Scientist: One arginine stands out in this site, a positive charge in a patch made mostly of aromatic and oily side chains, with a few acids nearby. The target is the chemoreceptor zinc-binding domain-containing protein from Guyparkeria, and the binder is a minibinder of 72 residues. Here are the two chains.

Target sequence: MSASSQTLPDSFDYQAFIDGFEEVTYWHFDWYSRIMAVLLYNTPRPTLSEHECRFGRFLESHGAPPGRQGEFDKVHQLHVKMHKAADTLITSAEGGEQAEREAFDEFVELQSLFLATCFNLMRDAYSDSCELAQRQGMTPTI

Starting binder: GLFSDVLIVLIASIYLDVIKASGNSKKQKEFEKRLEEIVKEVKEKYPDDDNEQIKVLDKRGAKLLYDIVRSN

The predicted pose of the binder on its target:
Amino acid sequence: MSASSQTLPDSFDYQAFIDGFEEVTYWHFDWYSRIMAVLLYNTPRPTLSEHECRFGRFLESHGAPPGRQGEFDKVHQLHVKMHKAADTLITSAEGGEQAEREAFDEFVELQSLFLATCFNLMRDAYSDSCELAQRQGMTPTI
Amino acid sequence: GLFSDVLIVLIASIYLDVIKASGNSKKQKEFEKRLEEIVKEVKEKYPDDDNEQIKVLDKRGAKLLYDIVRSN
């Protein structure tokens, strides 16, 4: 085995991940509010591409916190679903149709689940960083 | 708890930004009043469940927004 393949990833920068994830989550909520404004008031739309979104680019350029790949993948899946749902809703609105109540409620349901999943990932990453620092006799960086 | 209080403020601010885009001060004031009532109810009903507070507030806030905007 190579020396690098057996070492634990003790260099994962929890502070950089949590700070960056929090920042891009804030911008994604701004995006969500703009989608809602399009649906309700026909304001100019934001980008609908998850790859052009700051949140999406963060997910594509960063790895999950150790042991948290499942939560990270779920955040990614929900993010993609939100952009697809927004694209569908915006396309219908541009065709002159108001969003049906059921479709609006489904989009809100996705947002609520996405929000909770993002919060849980940040909280779990923070808790992990505190446990790691305690085991190493260090003060947590966050 | 403290984390839920921060997210409650964030959720409220998101929907307040949306209603402000309407330019309708009467609907905005109605939304603000009823949203404050929802926040109180959610905190009272789920005092020890931060995730439930957040999820219920988000869903009820969005539903209220839709109803107020689509009223005449």

Scientist: How does the binder meet that arginine, and how firm is any of this?

Colleague: Nobody has measured binding here; the structures and the outcomes alike are computed. In the starting model, binder helices 1 and 3 lie on the target. The arginine is the target's R101, which forms a salt bridge with binder D67 and packs against binder Y66. Further along, binder F3 and L7 pack on the target's F119, I14 sits among F29, Y32 and S33, and V18 rests on S33 and M36.

Scientist: Take a variant with three substitutions: A21->P in helix 1, and I54->V and D67->N in helix 3.

Colleague: In the start, A21 packs on the target's Y41, I54 on L115, and D67 holds R101 by its salt bridge. Predicted binding is reduced, so the start remains the running best. P21 has no steady target contact, V54 still packs on L115, and N67 keeps only a hydrogen bond to R101. Asparagine has no charge to pair with arginine, which may contribute, but the three substitutions can't be separated.

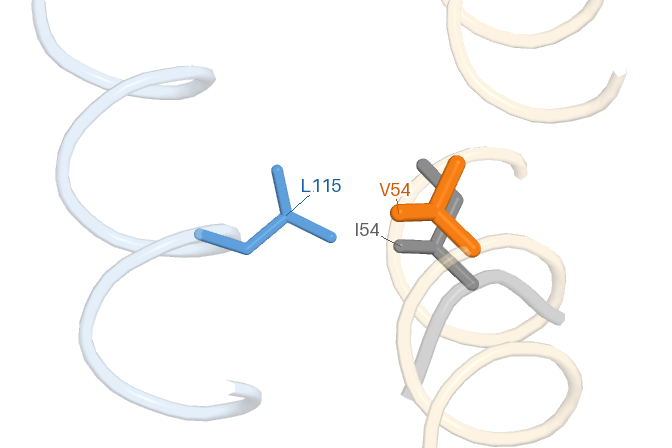
Close-up of I54->V, with the old side chain in gray, the new one in orange and the target's L115 in blue. Here and below, any dashes link polar atoms that lie close in one sampled model; only those that persist from model to model count as bonds in the text.

Scientist: Next, V18->A in helix 1 with Y66->D in helix 3.

Colleague: V18 packs on the target's S33 and M36, and Y66 on R101 and F104. This pair is predicted to be very harmful, and the running best stays. The model doesn't settle on a trustworthy pose, so there are no new contacts to read. Both substitutions remove oily or aromatic surface, a plausible reason, though not one the model can confirm.

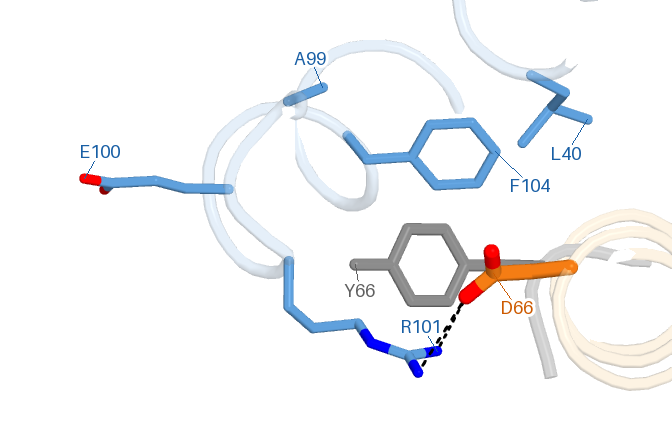
Close-up of Y66->D, with the target's L40, A99, E100, R101 and F104.

Scientist: Now a single substitution near the start of helix 1, V6->F.

Colleague: V6 has no steady contact with the target. The substitution is expected to help, and F6 is carried forward in a new running best. F6 only grazes the target's E22 and M122, while the backbone of binder V18 gains a hydrogen bond to Y41. The larger aromatic ring may add some oily surface at this edge, but such light contacts explain the gain only in part.

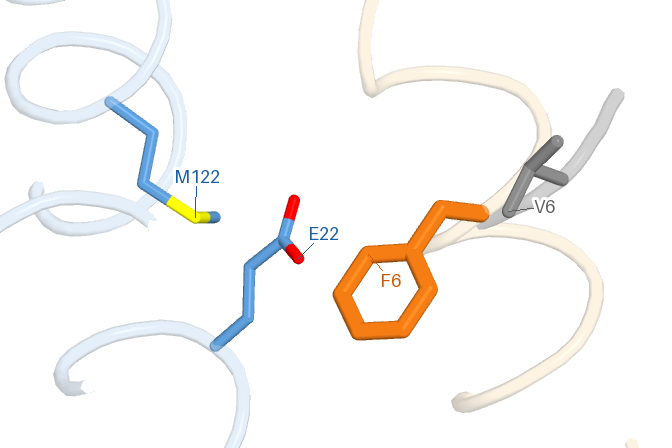
Close-up of V6->F beside the target's E22 and M122.

Scientist: Onto that, L10->Q in helix 1 and R70->N near the end of helix 3.

Colleague: L10 packs on the target's F29, and the side chain of R70 hydrogen-bonds to the backbone of L39. The variant scores above the running best and replaces it, so Q10 and N70 are both kept. Q10 still packs on F29, N70 hydrogen-bonds to the target's Q98 instead, and binder L7 now reaches F29 too. Perhaps the shorter polar side chain at 70 suits Q98, but the pair's gain can't be assigned to either substitution.

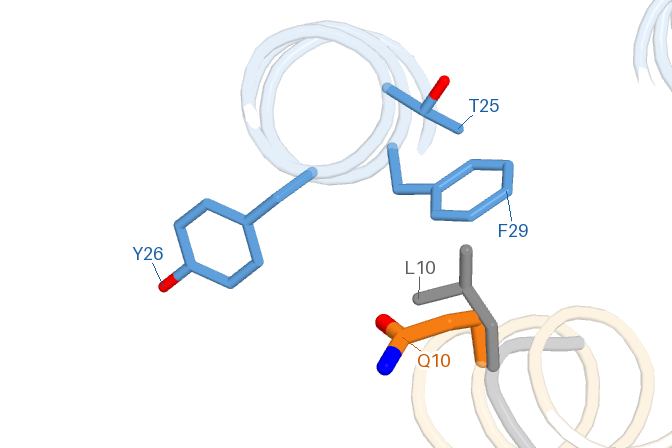
Close-up of L10->Q, with the target's T25, Y26 and F29.

Scientist: What about V18->M in helix 1, together with I54->V and K59->W in helix 3?

Colleague: V18 packs on the target's S33 and M36, and its backbone hydrogen-bonds to Y41. I54 packs on L115 and F119, and K59 makes a salt bridge with E109. Predicted binding is strongly reduced, and the running best is unchanged. The pose is again too uncertain to give contacts. Tryptophan can't replace lysine's charge opposite E109, which may matter, but nothing here isolates it.

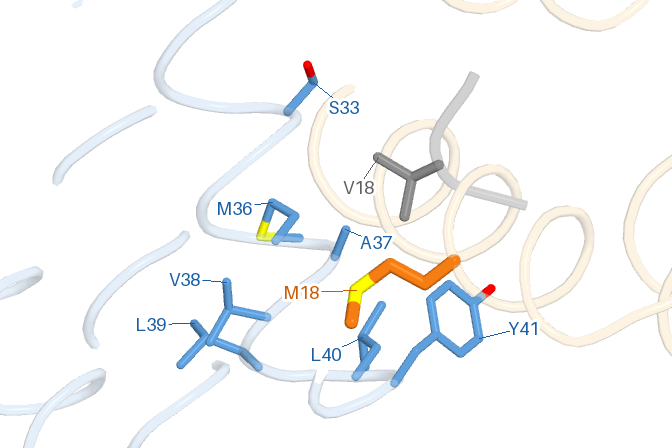
Close-up of V18->M, laid onto the earlier design's pose, with the target's S33, M36, A37, V38, L39, L40 and Y41.

Scientist: Then a gentler one in helix 3: D58->E keeps the charge and adds length.

Colleague: D58 hydrogen-bonds to both the side chain and the backbone of the target's S112, and packs on S112 and L115. The substitution is expected to hurt, so D58 stays in the running best. E58 hydrogen-bonds to Y32 instead and packs on Q111 and S112, while binder N51 gains packing on F119. The likely reason is size: the longer side chain no longer keeps the bonds to S112.

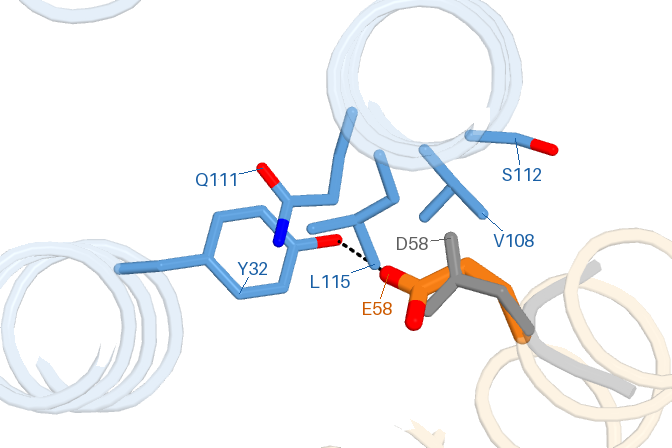
Close-up of D58->E, with the target's Y32, V108, Q111, S112 and L115.

Scientist: I14->R puts a charge in the middle of helix 1, against aromatic rings. What happens?

Colleague: I14 packs on the target's F29, Y32 and S33. Predicted binding is about unchanged, and the running best keeps I14. R14 still packs on F29 and S33 but loses Y32. Around it, binder F3 gains F21 while losing I18 and R123, F6 gains T25 and Y26, and L7 loses M122. Arginine's long side chain has oily stretches that can probably still cover F29.

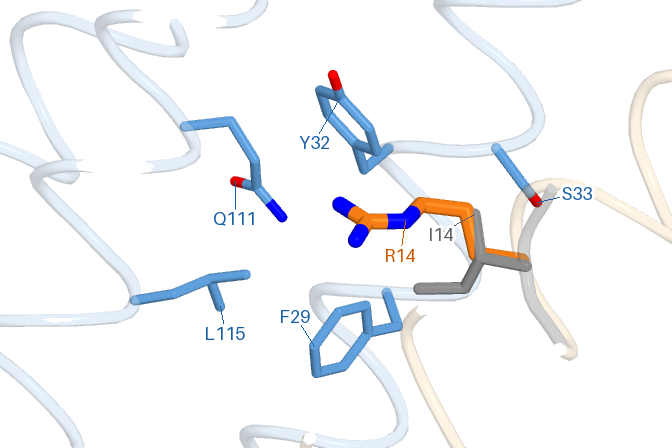
Close-up of I14->R, with the target's F29, Y32, S33, Q111 and L115.

Scientist: Back to the arginine's neighbor in helix 3: Y66->L, alone.

Colleague: Y66 packs on the target's L40, R101 and F104, and its side chain hydrogen-bonds to the backbone of A99 and R101. The variant scores far below the running best, which keeps the tyrosine. L66 still packs on R101 and F104 but loses L40 and both hydrogen bonds. D67's salt bridge with R101 and V18's backbone bond to Y41 also disappear, and binder D17 comes near the target's D30, a like charge. Leucine is oily but has neither ring nor hydroxyl, so it probably can't do tyrosine's double job.

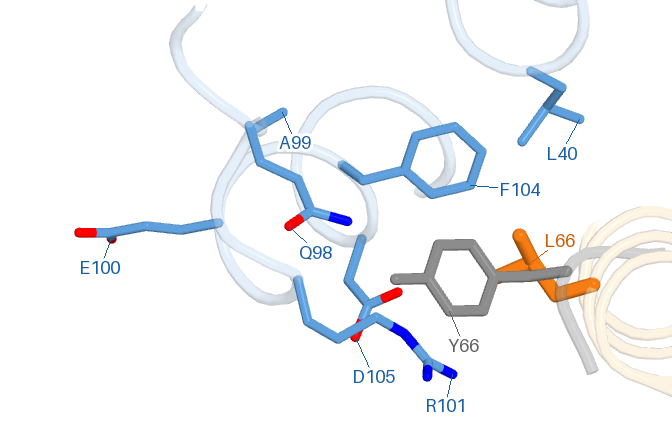
Close-up of Y66->L, with the target's L40, Q98, A99, E100, R101, F104 and D105.

Scientist: Two in helix 1 now, I19->K and S22->Y.

Colleague: I19 only grazes the target's Y41, and S22 packs on it. Together they are predicted to be very harmful, and neither is kept. K19 still grazes Y41, while Y22 packs on A37, Y41 and T43. V18 gains packing on Y41 but loses its backbone hydrogen bond there, and L7 loses M122. Tyrosine's bulk may disturb the fit, but the contacts don't account for so large a drop.

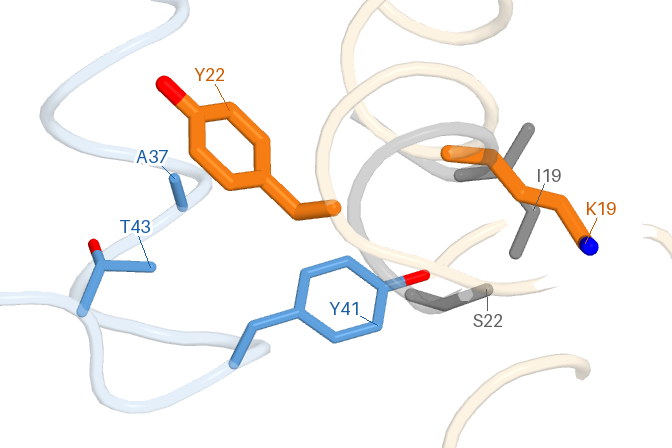
Close-up of S22->Y and I19->K, with the target's A37, Y41 and T43.

Scientist: Near the start of helix 3, N51->V swaps a polar side chain for an oily one.

Colleague: N51 hydrogen-bonds to the target's N120 and to the backbone of A116. Predicted binding falls sharply, so the running best retains N51. V51 packs on F119 but makes neither hydrogen bond. Binder K63 gains a salt bridge with E109, while L7 loses M122, Y15 its hydrogen bond to Y32, and V18 its packing on M36. Valine can't form side-chain hydrogen bonds, but with so much else shifting, that may be only part of the reason.

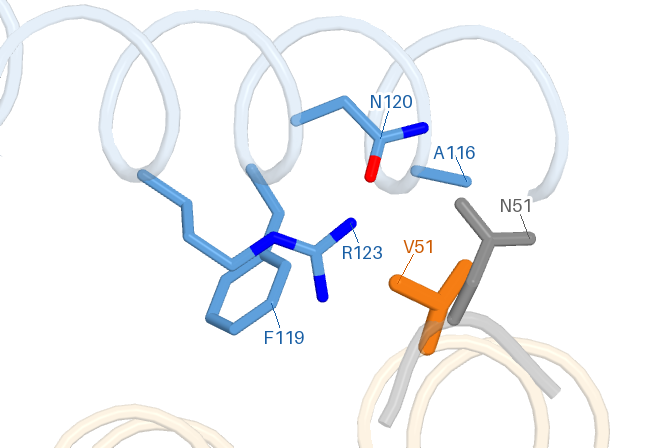
Close-up of N51->V, with the target's A116, F119, N120 and R123.

Scientist: Consider Y15->V in helix 1 with D50->W at the start of helix 3.

Colleague: Y15 hydrogen-bonds to and packs on the target's Y32, and D50 packs on F119. This variant is expected to hurt badly, and the running best stands. No reliable pose emerges, so the contacts offer no explanation. Tryptophan is far larger than aspartate and might not fit, but that is only a guess.

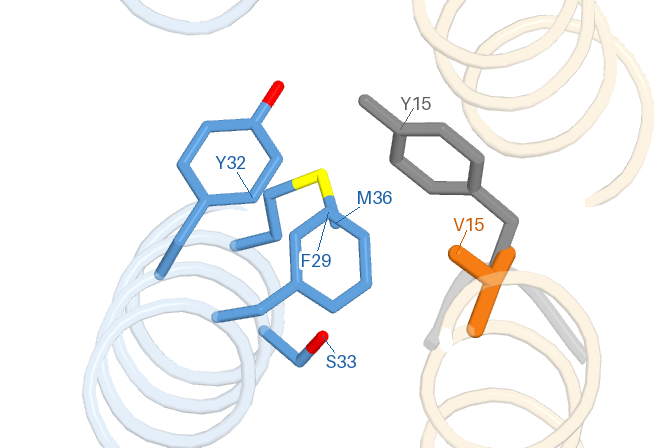
Close-up of Y15->V, with the target's F29, Y32, S33 and M36.

Scientist: And S22->F in helix 1 with Y66->R in helix 3?

Colleague: S22 packs on the target's Y41. Y66 packs on L40, R101 and F104 and hydrogen-bonds to the backbone of A99 and R101. The pair scores below the running best, which doesn't change. F22 still packs on Y41 and gains a backbone hydrogen bond to it, and F6 gains M122. R66 keeps its packing but loses the hydrogen bonds, and D67's salt bridge with R101 goes. Placing a positive charge beside R101 is likely unfavorable, though S22->F may share the blame.

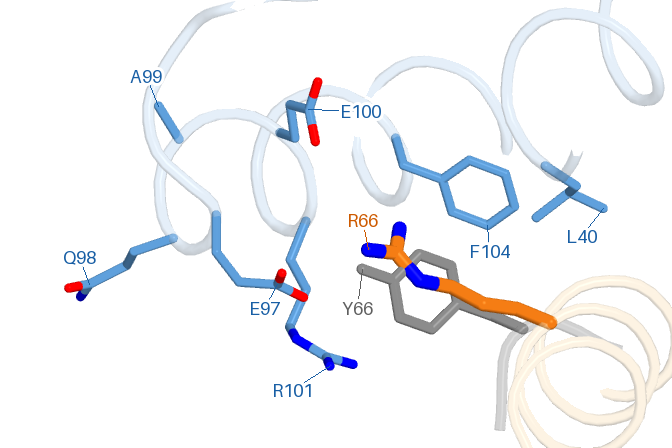
Close-up of Y66->R, with the target's L40, E97, Q98, A99, E100, R101 and F104.

Scientist: Three at once: Q10->Y and Y15->F in helix 1, D67->Q in helix 3.

Colleague: Q10 packs on the target's F29, Y15 hydrogen-bonds to and packs on Y32, and D67 pairs with R101. Predicted binding is greatly reduced, and all three substitutions are dropped. Y10 packs on Y26 and F29 and hydrogen-bonds to the backbone of Y26, F15 moves to M36, and Q67 has no steady contact. F3 also loses I18, R123 and Y126. Neutral glutamine can't replace the salt bridge, a likely contributor, but the trio hides each share.

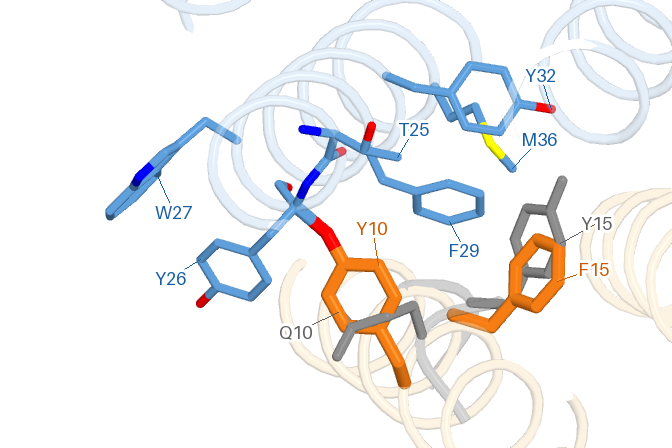
Close-up of Q10->Y and Y15->F, with the target's T25, Y26, W27, F29, Y32 and M36.

Scientist: Another trio: Y15->N in helix 1, with N51->A and A62->G in helix 3.

Colleague: Y15 has its hydrogen bond and packing at the target's Y32, N51 its bonds to N120 and the A116 backbone, and A62 its packing on F104 and V108. The trio is predicted to be helpful and becomes the running best, with N15, A51 and G62 all carried forward. N15 grazes M36, A51 packs on F119, and G62 only grazes F104 and V108. F3 trades I18, R123 and Y126 for F21 and C118, and F6 gains T25. Smaller side chains may let the helices settle closer, though no single one can take the credit. A51 lacks the same hydrogen bonds as V51, so losing them can't by itself explain the valine's poor result.

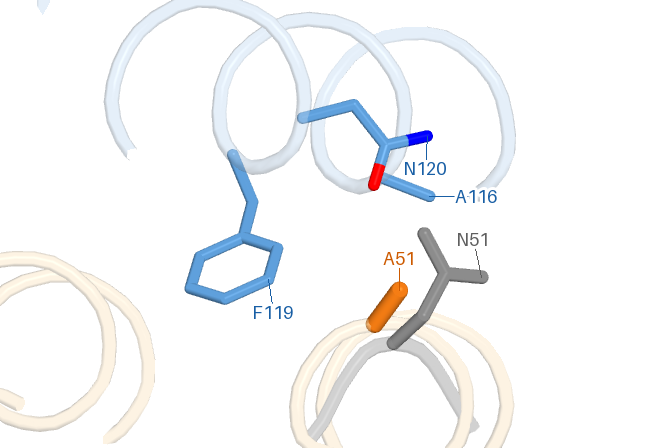
Close-up of N51->A, with the target's A116, F119 and N120.

Scientist: On that background, I14->V in helix 1 with D58->N and V69->A in helix 3.

Colleague: I14 packs on the target's F29, Y32 and S33, V69 on L40 and Y41, and D58 bonds to S112 as before. Predicted binding is essentially unchanged, and the running best is kept as it is. V14 loses Y32, and A69 loses Y41. N58 still hydrogen-bonds to S112's side chain but takes the backbone of V108 instead of S112's. The backbone of K55 gains a bond to S112, while V18's to Y41, K59's packing on E109 and K63's on D105 are lost. The smaller oily side chains probably keep enough packing.

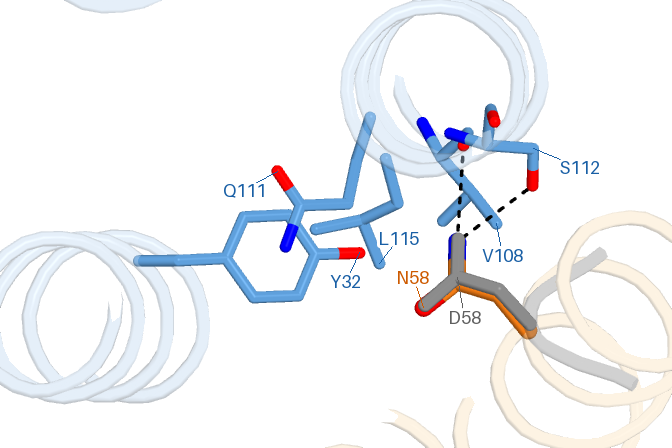
Close-up of D58->N, with the target's Y32, V108, Q111, S112 and L115.

Scientist: Suppose D58->N comes instead with N15->T in helix 1 and K59->N in helix 3.

Colleague: N15 grazes the target's M36, D58 bonds to S112, and K59 packs on E109 while its backbone bonds to S112. The trio is predicted to be harmless but no better, so the running best holds. T15 has no steady contact, N58 bonds to S112 and the V108 backbone, and N59 keeps only its backbone bond. K55's backbone again gains S112. Position 15 has little contact to lose, which may be why the change costs so little.

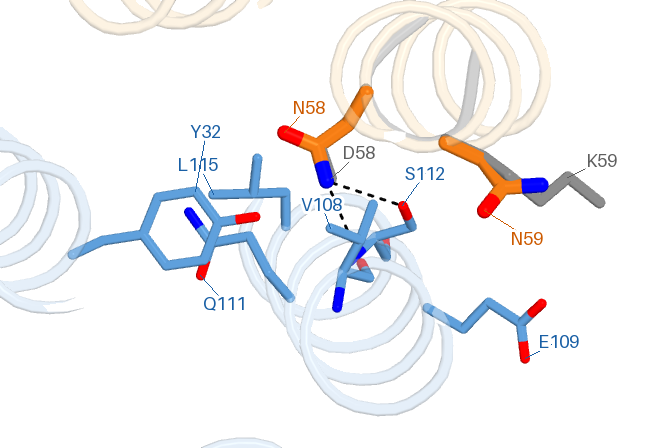
Close-up of D58->N and K59->N, with the target's Y32, V108, E109, Q111, S112 and L115.

Scientist: F3->W and Q10->I, both in helix 1?

Colleague: F3 packs on the target's F21, E22, T25, C118, F119 and M122, and Q10 on Y26 and F29. Predicted binding is reduced, and the running best keeps both residues. W3 holds E22, F119 and M122 but loses the other three, and F6 loses E22, T25 and Y26. I10 packs as Q10 did. L7 gains L115, L65 gains M36, and D58 gains a hydrogen bond to Q111. The larger tryptophan probably fits this pocket less well, though Q10->I may contribute.

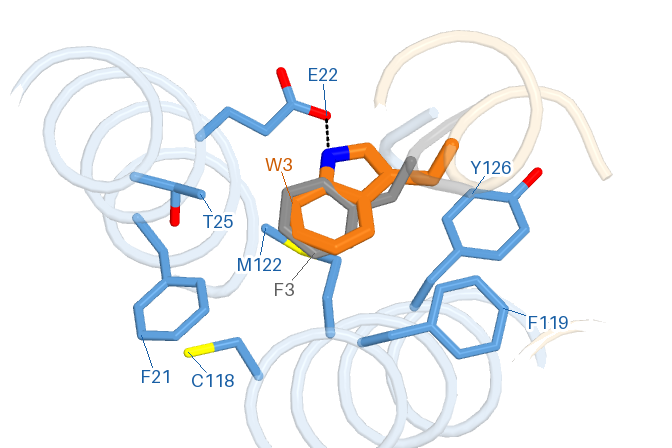
Close-up of F3->W, with the target's F21, E22, T25, C118, F119, M122 and Y126.

Scientist: And D58->N by itself?

Colleague: D58 hydrogen-bonds to the side chain and backbone of the target's S112 and packs on S112 and L115. The variant scores level with the running best, which keeps the aspartate. N58 packs the same way, still bonds to S112's side chain and takes the V108 backbone. K55's backbone gains a bond to S112, and K63's loses one to R101. Asparagine is close to aspartate in size and also polar, so the negative charge seems dispensable here.

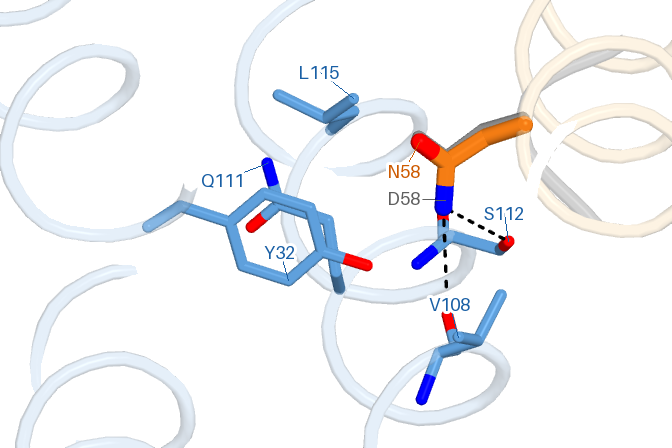
Close-up of D58->N alone, with the target's Y32, V108, Q111, S112 and L115.

Scientist: So which design comes out on top overall?

Colleague: The one with V6->F, L10->Q, Y15->N, N51->A, A62->G and R70->N. Its predicted binding is far better than the start's, and its interface is modelled with confidence.

Final binder: GLFSDFLIVQIASINLDVIKASGNSKKQKEFEKRLEEIVKEVKEKYPDDDAEQIKVLDKRGGKLLYDIVNSN

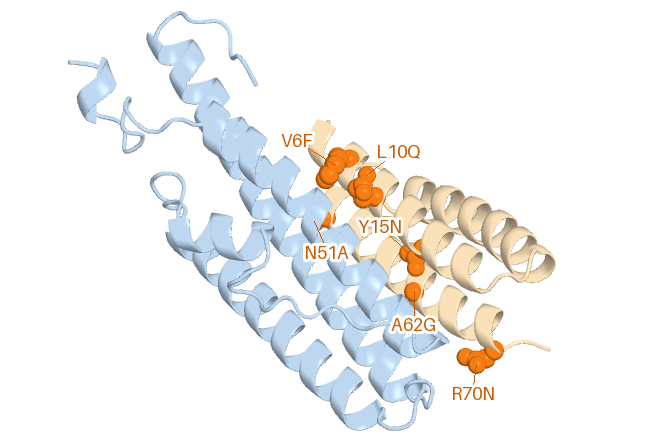
The whole final complex, with the target in pale blue, the binder in pale orange and the side chains that differ from the start as orange spheres.

Scientist: What does this target want from a binder?

Colleague: The predictions favor two helices with distinct jobs. On helix 1, they favor phenylalanine at 3 and 6, near the target's F21, E22 and T25; tryptophan at 3 fares worse, though only tested alongside Q10->I. Keep valine at 18 and serine at 22, since every replacement tried there sits in a losing combination. Position 14 is forgiving: arginine alone costs nothing, nor does valine in a trio.

On helix 3, the clearest demand is tyrosine at 66, which packs around R101 and bonds to the backbone beside it. Leucine alone is very harmful there, and aspartate and arginine appear only in losing pairs. An acid at 67 looks right for R101, although its neutral replacements were never tested alone. At 58, aspartate or asparagine suits S112, while glutamate is too long. At 51, small alanine belongs to a winning trio, whereas valine alone hurts.

What to avoid, then, is a positive charge beside R101, extra length at 58, and bulk where the helices already sit close, with that last point the least certain.